Client: A tyrosine sits in a loop of my target, with a pair of phenylalanines in another loop nearby. The target is a DUF1798 family protein from Bacillaceae, possibly one domain of it, and the binder is an 81-residue helical minibinder.

Target sequence: MDNQKVYILTLKLIQENQFLLNTYMNVRESGMAKDFFQDVQPYCDELKAAIDEWLPLAVLWVETNQPKHLFAIQLKNTAENLQMVSVRAFYPETSLKRFKSHIQSIDYVLNRLKDELEG

Starting binder: DDDDDEEIERLLEEYEERLAGLSETQLFALRPFVRRVINVLDDMADDDDVDEDDRRRLRANLRFFRRLFFVVADKLAAARQ

Here is the predicted structure of the unmutated complex.
């Protein structure tokens, strides 16, 4: 029943993960800090709300359907990593290599779930 | 150094003004978010591949957000009285 909802939320998180890479690059390139109250907190709060809605549905789906090579722990780690990168994107003083690696790991898991939901 | 500390004090004064308009509900939500920012920045400052200038900036940001955390906590406690 909720397969459509978890699918839509998975697509949203794939899009948000791509937006975070763009955000990191934009902040890093411009050197201009985003406003904490007007930009950073509202975005991170909205993303967290989407993750909190997505994660229990995604975990239930994976535990029920038991797809090969996709496990609940990967989804839980992805949720934590999304919240971590959502902060890092606005404070790009650190390694671009590490940030891209986080983005790629998140993208991999989300697309694995998307593919399984599609069939 | 002392220049970073002066900038932190100016930012805290600016943030104090913006915090004054927040409700108890908004302050309650802000406190755990500031904690997350602190934790993320602390992890970043420990990365081996961060250069000296970036590490200094991260540590200055950490000092700021750690102080902000206590300012938010104090305002939340005052709002609940």
């Amino acid at each position: 029943m909720d397969n459509q909802k978890v699918y839509i939320l998975t697509l949203k998180l794939i899009q948000e993960n791509q937006f975070l890479l763009n955000t990191y690059m934009n902040v890093r390139e411009s050197g201009m800090a985003k406003d904490f109250f007007q930009d950073v907190q509202p975005y991170c709060d909205e993303l967290k709300a989407a993750i909190d809605e997505w994660l229990p549905l995604a975990v239930l789906w994976v535990e029920t359907n038991q797809p090969k090579h996709l496990f609940a722990i990967q989804l839980k780690n992805t949720a934590e990593n999304l919240q971590m990168v959502s902060v890092r994107a606005f404070y790009p003083e650190t390694s671009l290599k590490r940030f891209k690696s986080h983005i790629q790991s998140i993208d991999y898991v989300l697309n694995r779930l998307k593919d399984e939901l599609e069939g | 150094d002392d220049d970073d500390d002066e900038e932190i004090e100016r930012l805290l004064e600016e943030y104090e003004e913006r915090l004054a308009g927040l409700s108890e509900t908004q302050l309650f939500a802000l406190r755990p978010f500031v904690r997350r920012v602190i934790n993320v920045l602390d992890d970043m400052a420990d990365d081996d591949d961060v250069d000296e200038d970036d590490r200094r900036r991260l540590r200055a940001n950490l000092r700021f957000f750690r102080r902000l955390f206590f300012v938010v906590a104090d305002k939340l406690a005052a709002a609940r009285q």

Consultant: Those are the target's Y91, F36 and F37. The binder's first helix covers the phenylalanines, its second crosses target Q83, M84 and V87, and its third reaches Y91 and E93. An acidic binder loop faces target R88 and R98. Every structure and outcome here is computed from models of the pair, with nothing measured.

Client: Is the Y15->F + R18->F variant predicted to strengthen or weaken binding?

Consultant: Predicted to weaken it greatly. In the starting design, our incumbent, binder Y15 rests against target F36 and F37, while R18 touches F37 and forms a salt bridge with target D35. The changes remove a hydroxyl and a positive charge, which may matter beside that aspartate. The variant has no reliable modelled placement, so its contacts can't say which loss counts.

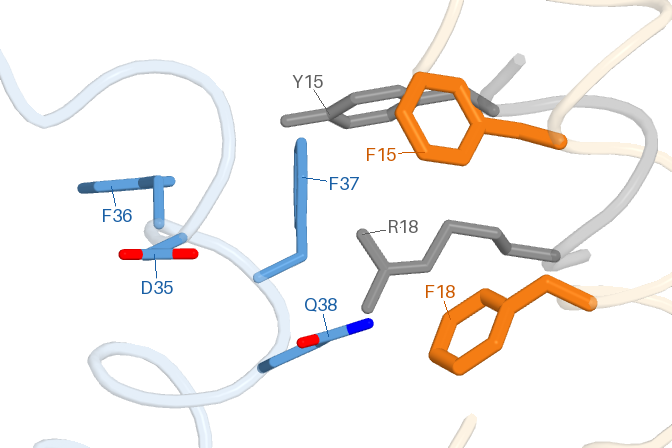
Y15->F + R18->F near target D35, F36, F37 and Q38, with old side chains gray, new ones orange and target residues blue. The close-ups each come from a single predicted structure, whose polar contacts are dashed; some don't hold up in repeat predictions, and the text doesn't count them.

Client: Would V34->Y tighten or loosen the grip?

Consultant: Loosen it, the prediction says. Binder V34 only grazes target F36, whereas tyrosine leans on it and hydrogen-bonds to target Q41. But binder L30 loses F36 and binder F33 loses target V40, so the larger ring may displace its neighbours.

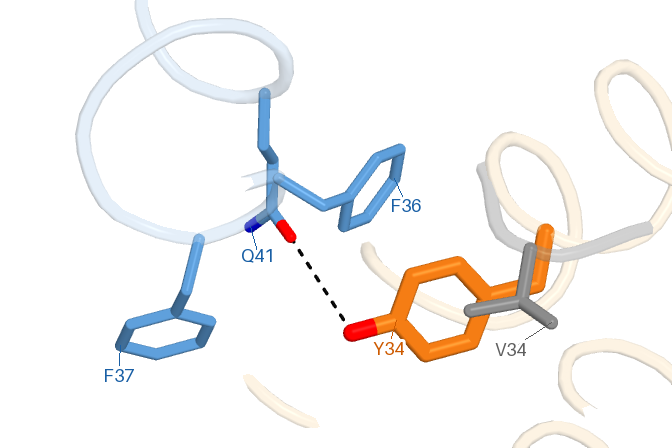
V34->Y with target F36, F37 and Q41.

Client: Which direction does binding move with R57->W?

Consultant: Downward, in the model. Binder R57 just brushes target E93, and tryptophan lies against both E93 and Y91. That extra contact may not repay losing a positive charge near a glutamate. Binder R36 also leaves target Q83 and V87.

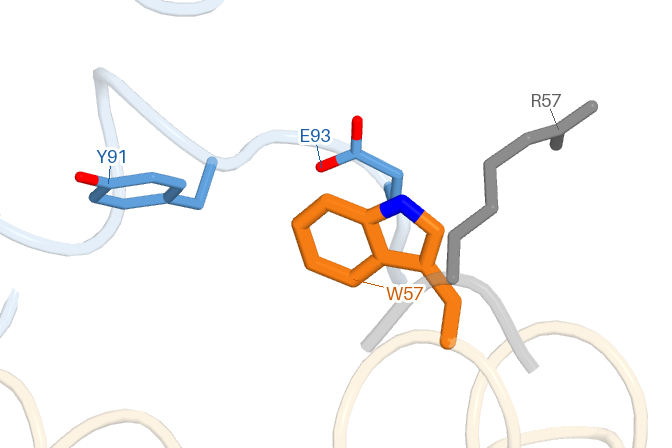
R57->W with target Y91 and E93.

Client: R36->A: good idea or bad idea for binding?

Consultant: Bad idea; predicted affinity drops sharply. Binder R36 hydrogen-bonds to target Q83 and lies along Q83 and V87, while alanine makes no lasting contact. As this change comes alone, it suggests the position needs a long polar side chain.

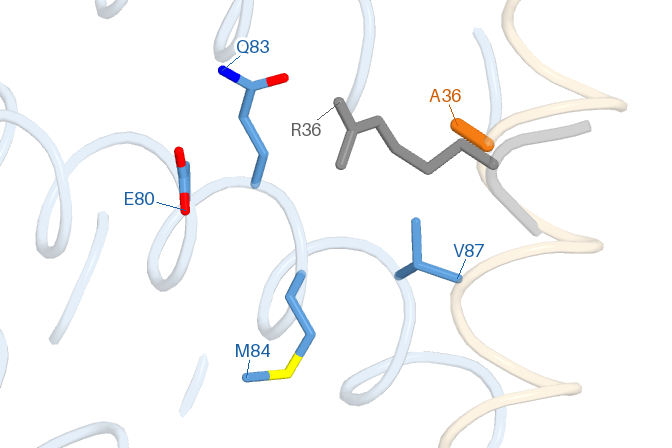
R36->A with target E80, Q83, M84 and V87.

Client: Does Y15->W + R36->A + D47->N strengthen or weaken the complex?

Consultant: Weakens it severely, as computed, leaving no trustworthy arrangement to inspect. Binder D47 pairs with target R88 and R98, and asparagine lacks the charge for that. Tryptophan also puts more bulk where binder Y15 meets target F36 and F37. Since R36->A is costly by itself, neither companion can be judged.

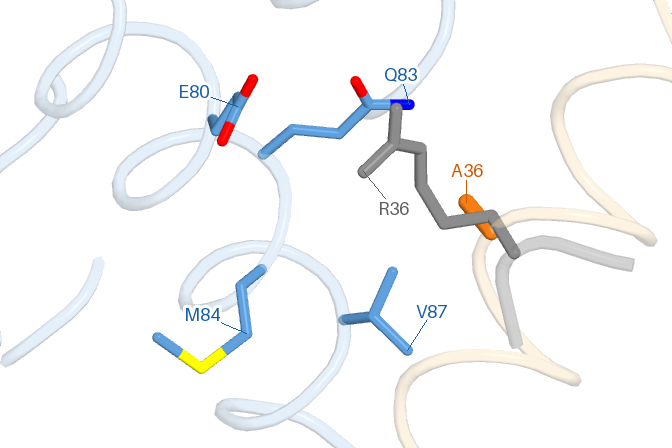
R36->A with target E80, Q83, M84 and V87.

Client: Does M44->Y weaken binding?

Consultant: No, predicted binding looks unaffected. Binder M44 nestles among target R88, Y91 and T94. Tyrosine gives up Y91 but stays against R88 and T94, hydrogen-bonding to both. Binder D49 loses its bond to target S95, so gains and losses may cancel. The incumbent stays.

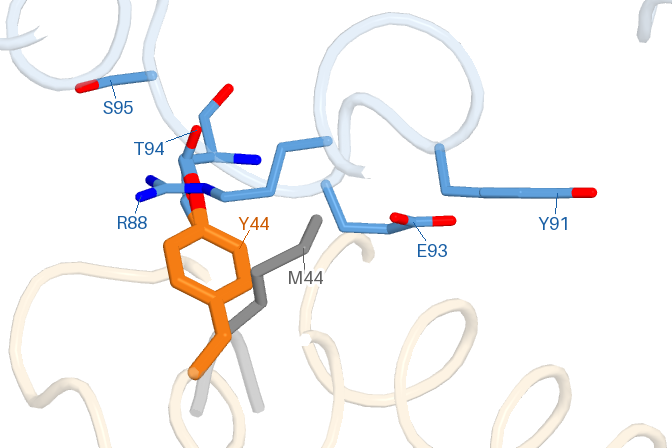
M44->Y with target R88, Y91, E93, T94 and S95.

Client: Is M44->E + D54->R expected to strengthen or weaken binding?

Consultant: Neither; predicted binding stays about the same. Binder E44 trades the Y91 contact for salt bridges with target R88 and R98 and a hydrogen bond to the S95 backbone. Binder R54 touches target E93, as the aspartate does, but sits close to the like charge of target R28. One change could be masking the other, and neither is kept.

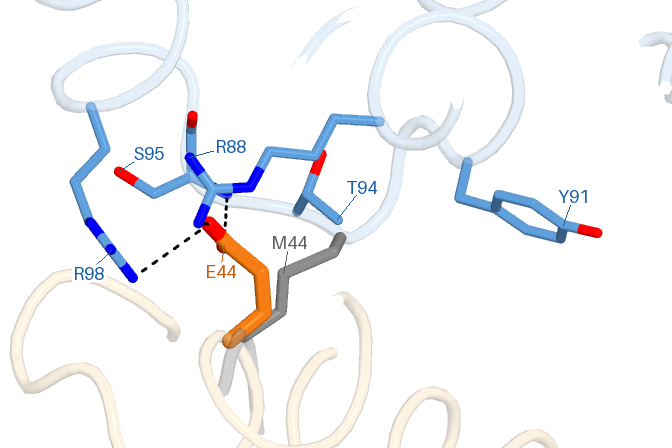
M44->E with target R88, Y91, T94, S95 and R98.

Client: Would L30->S tighten or loosen the hold?

Consultant: Loosen it, by the modelling. Binder L30 presses against target F36, while serine instead hydrogen-bonds to target Q41. An exposed hydrogen bond competes with water and probably can't replace hydrophobic cover for the ring.

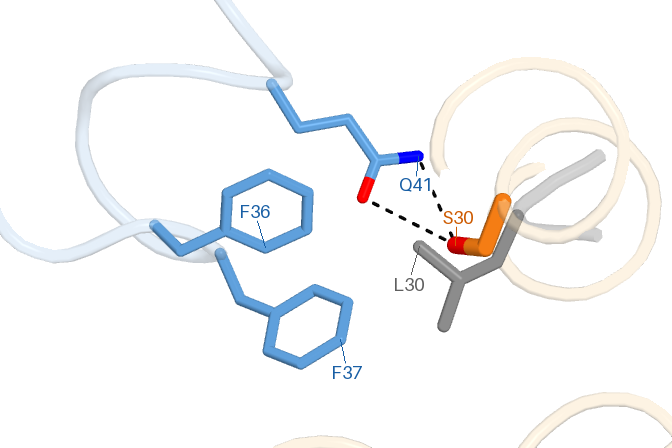
L30->S with target F36, F37 and Q41.

Client: Which way does binding move with R18->S + V37->M + D49->W?

Consultant: Downward, as predicted for the three together. Binder M37 keeps valine's contact with target V87 and adds F36 and Y91. However, binder S18 lets go of target D35 and F37, and W49 abandons the aspartate's links to target S95 and R98. Those losses plausibly outweigh the wider reach.

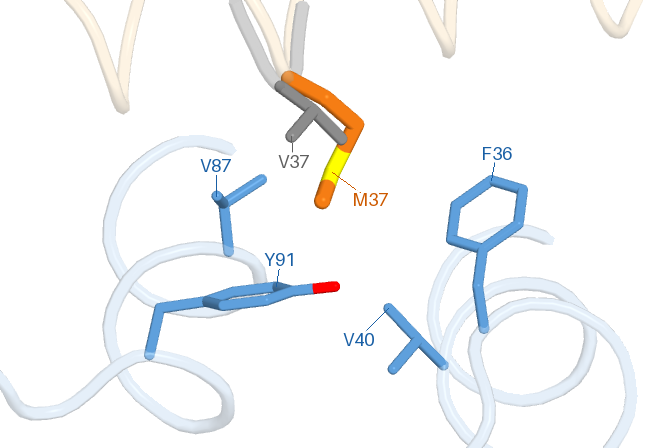
V37->M with target F36, V40, V87 and Y91.

Client: Is M44->L a good or bad idea?

Consultant: Bad idea; computed binding drops. Leucine keeps target R88 and T94 but loses Y91. The tyrosine and glutamate variants lose Y91 too, yet add polar bonds. Leucine can't, which may be why it fares worse.

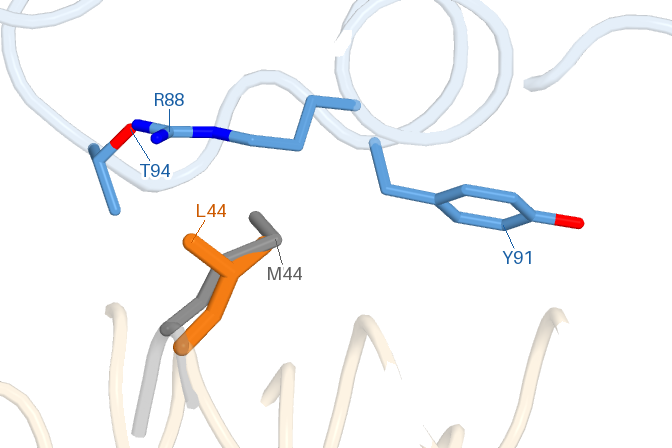
M44->L with target R88, Y91 and T94.

Client: Does V40->L + D49->E + L58->M strengthen or weaken the complex?

Consultant: Weakens it, in the prediction. Binder L40 still meets target M84 and V87, and M58 still meets target E93. Binder E49 keeps the salt bridge with target R98 but loses the hydrogen bond to S95, and binder L41 slips off target Y91. Slightly longer side chains may disturb the fit, though no single change can be blamed.

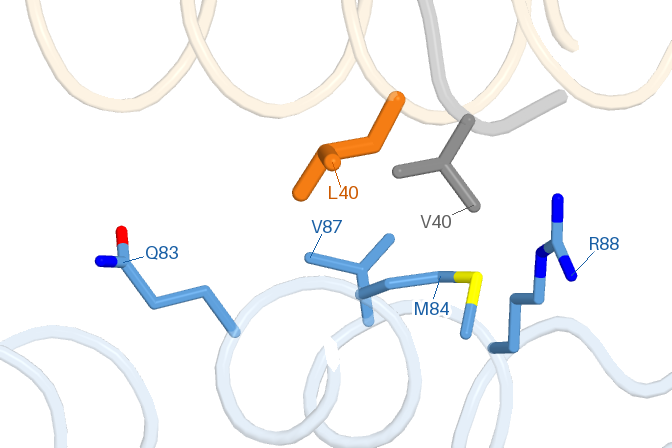
V40->L with target Q83, M84, V87 and R88.

Client: Does R18->F + V40->Y + F65->Y weaken binding?

Consultant: Yes, it is predicted to. Binder F18 keeps target F37 but loses the D35 salt bridge. Binder Y40 adds target Q83 to M84 and V87, while binder R36 loses its bond to Q83, perhaps through crowding. Binder Y65 stays against target F36 and Y91 and gains a hydrogen bond to Y91, but its own effect is hidden in the group.

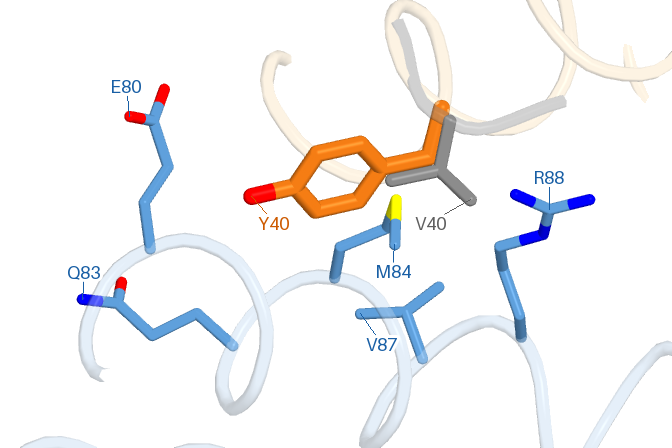
V40->Y with target E80, Q83, M84, V87 and R88.

Client: Is F33->Y predicted to strengthen or weaken binding?

Consultant: Predicted to weaken it, by a wide margin. Binder F33 sits among target F36, V40, Q41 and C44. Tyrosine swaps Q41 for V87, and its hydroxyl finds no hydrogen bond with the target. Burying an unpaired polar group in a largely hydrophobic pocket is a likely cost.

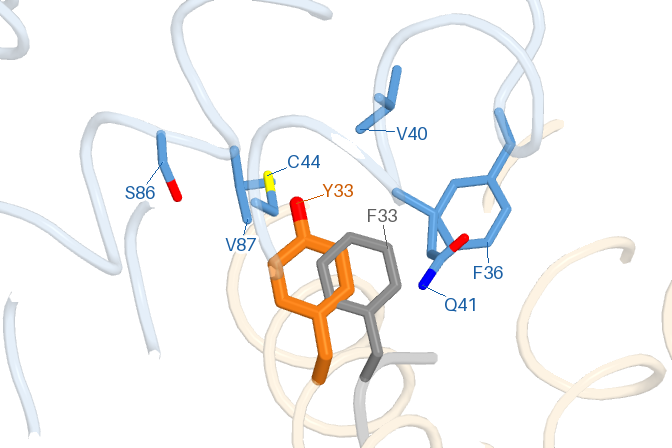
F33->Y with target F36, V40, Q41, C44, S86 and V87.

Client: Would F65->H tighten or loosen the grip?

Consultant: Tighten it, the model says, making this the new incumbent. Histidine keeps the phenylalanine's contacts with target F36 and Y91 and adds a hydrogen bond to Y91. A compact polar ring may suit this spot, though the bond alone is no guarantee, since Y65 makes one too. Binder R36 also moves from target Q83 and V87 to D45 and K48, so it apparently can change partners.

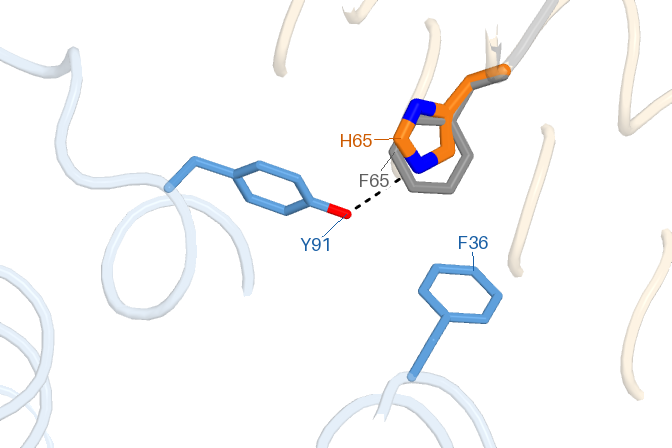
F65->H with target F36 and Y91.

Client: Which direction does binding take with Y15->F + F33->H + R57->K?

Consultant: Steeply downward in the prediction, with no dependable placement of the binder. Histidine brings polarity to the pocket binder F33 fills, which fits the tyrosine result there. But binder Y15, beside target F37, also loses its hydroxyl, and R57, against target E93, gets shorter, so the cause stays open.

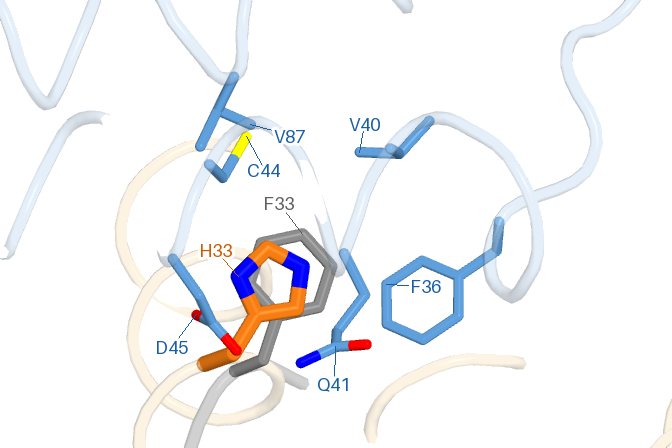
F33->H with target F36, V40, Q41, C44, D45 and V87.

Client: R18->H + D47->E: good idea or bad?

Consultant: Good idea; predicted affinity rises, and both join the incumbent. Binder H18 keeps target F37 and gives up D35, which binder Y15 now hydrogen-bonds. Binder E47 preserves the salt bridges with target R88 and R98, and binder R36 shifts to target E80 and Q83. The gain may come from this resettling, but I can't divide the credit.

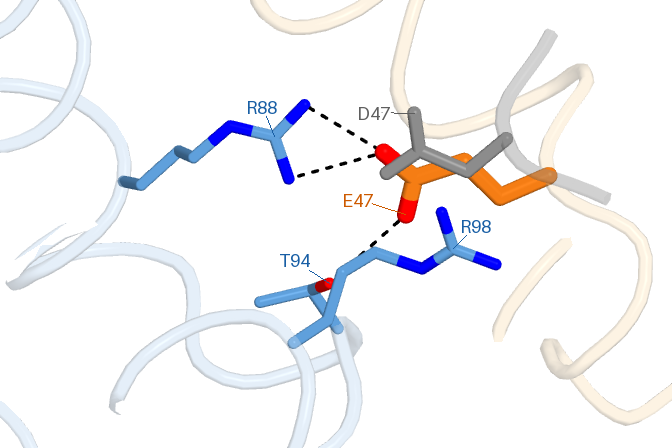
D47->E with target R88, T94 and R98.

Client: Does E14->A + L41->F + N61->R strengthen or weaken the complex?

Consultant: Strengthens it, as modelled, and all three are carried forward. Binder F41 replaces leucine with a broader aromatic face against target Y91. Binder R61 keeps the asparagine's contact with Y91 and adds a salt bridge to target E93. Binder position 14 has no stable contact either way, though alanine favors helices and removes a negative charge from the vicinity of target D35. Any of these could contribute.

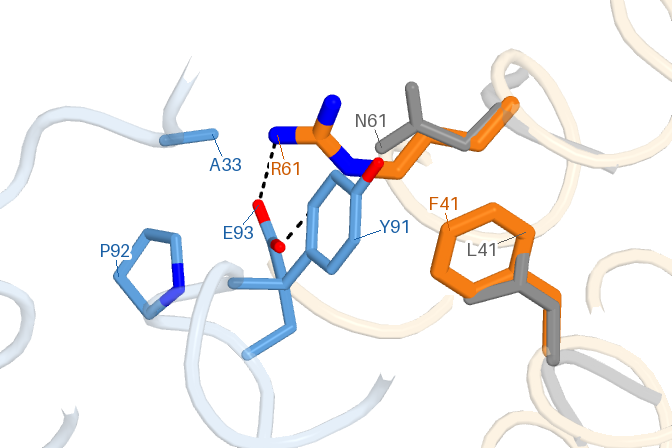
N61->R + L41->F with target A33, Y91, P92 and E93.

Client: Does V40->I weaken binding?

Consultant: No, computed binding looks unchanged. Binder I40 touches target M84 and V87 just as valine does, so the extra carbon seems tolerated without adding anything. The incumbent stays.

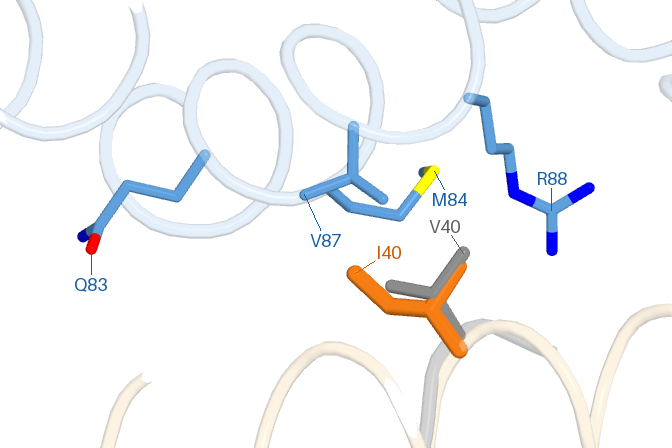
V40->I with target Q83, M84, V87 and R88.

Client: Which design comes out best overall?

Consultant: The one carrying E14->A + R18->H + L41->F + D47->E + N61->R + F65->H. It is predicted to bind far better than the start, with a confidently modelled interface. Binder H65 touches only target F36 there, so its bond to Y91 does not persist.

Best design: DDDDDEEIERLLEAYEEHLAGLSETQLFALRPFVRRVINVFDDMADEDDVDEDDRRRLRARLRFHRRLFFVVADKLAAARQ

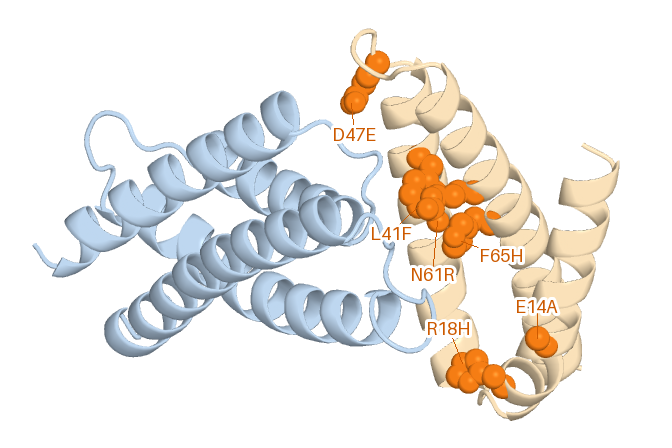
The whole final complex, with the target pale blue, the binder pale orange and side chains that differ from the start as orange spheres.

Client: So what does this target want from a binder?

Consultant: The predictions favor hydrophobic cover for target F36 and F37, with binder L30, a small V34 and, above all, phenylalanine at 33 reaching toward target C44. Binder Y15, H18 and H65 line that patch with rings capable of hydrogen bonding. Target M84 and V87 suit valine or isoleucine at binder 40, and target Y91 accepts binder F41 and R61, although those arrive together in one step.

Around that core, the models favor matched charges: binder R36 toward target E80 and Q83, binder R57 and R61 toward target E93, and acids at binder 47 to 49 toward target R88 and R98. Binder 44 takes methionine or a side chain able to form polar bonds. The predictions argue against a polar ring at binder 33, alanine at 36, serine at 30, leucine at 44, and bulky aromatics at 34 or 57, even where these add contacts.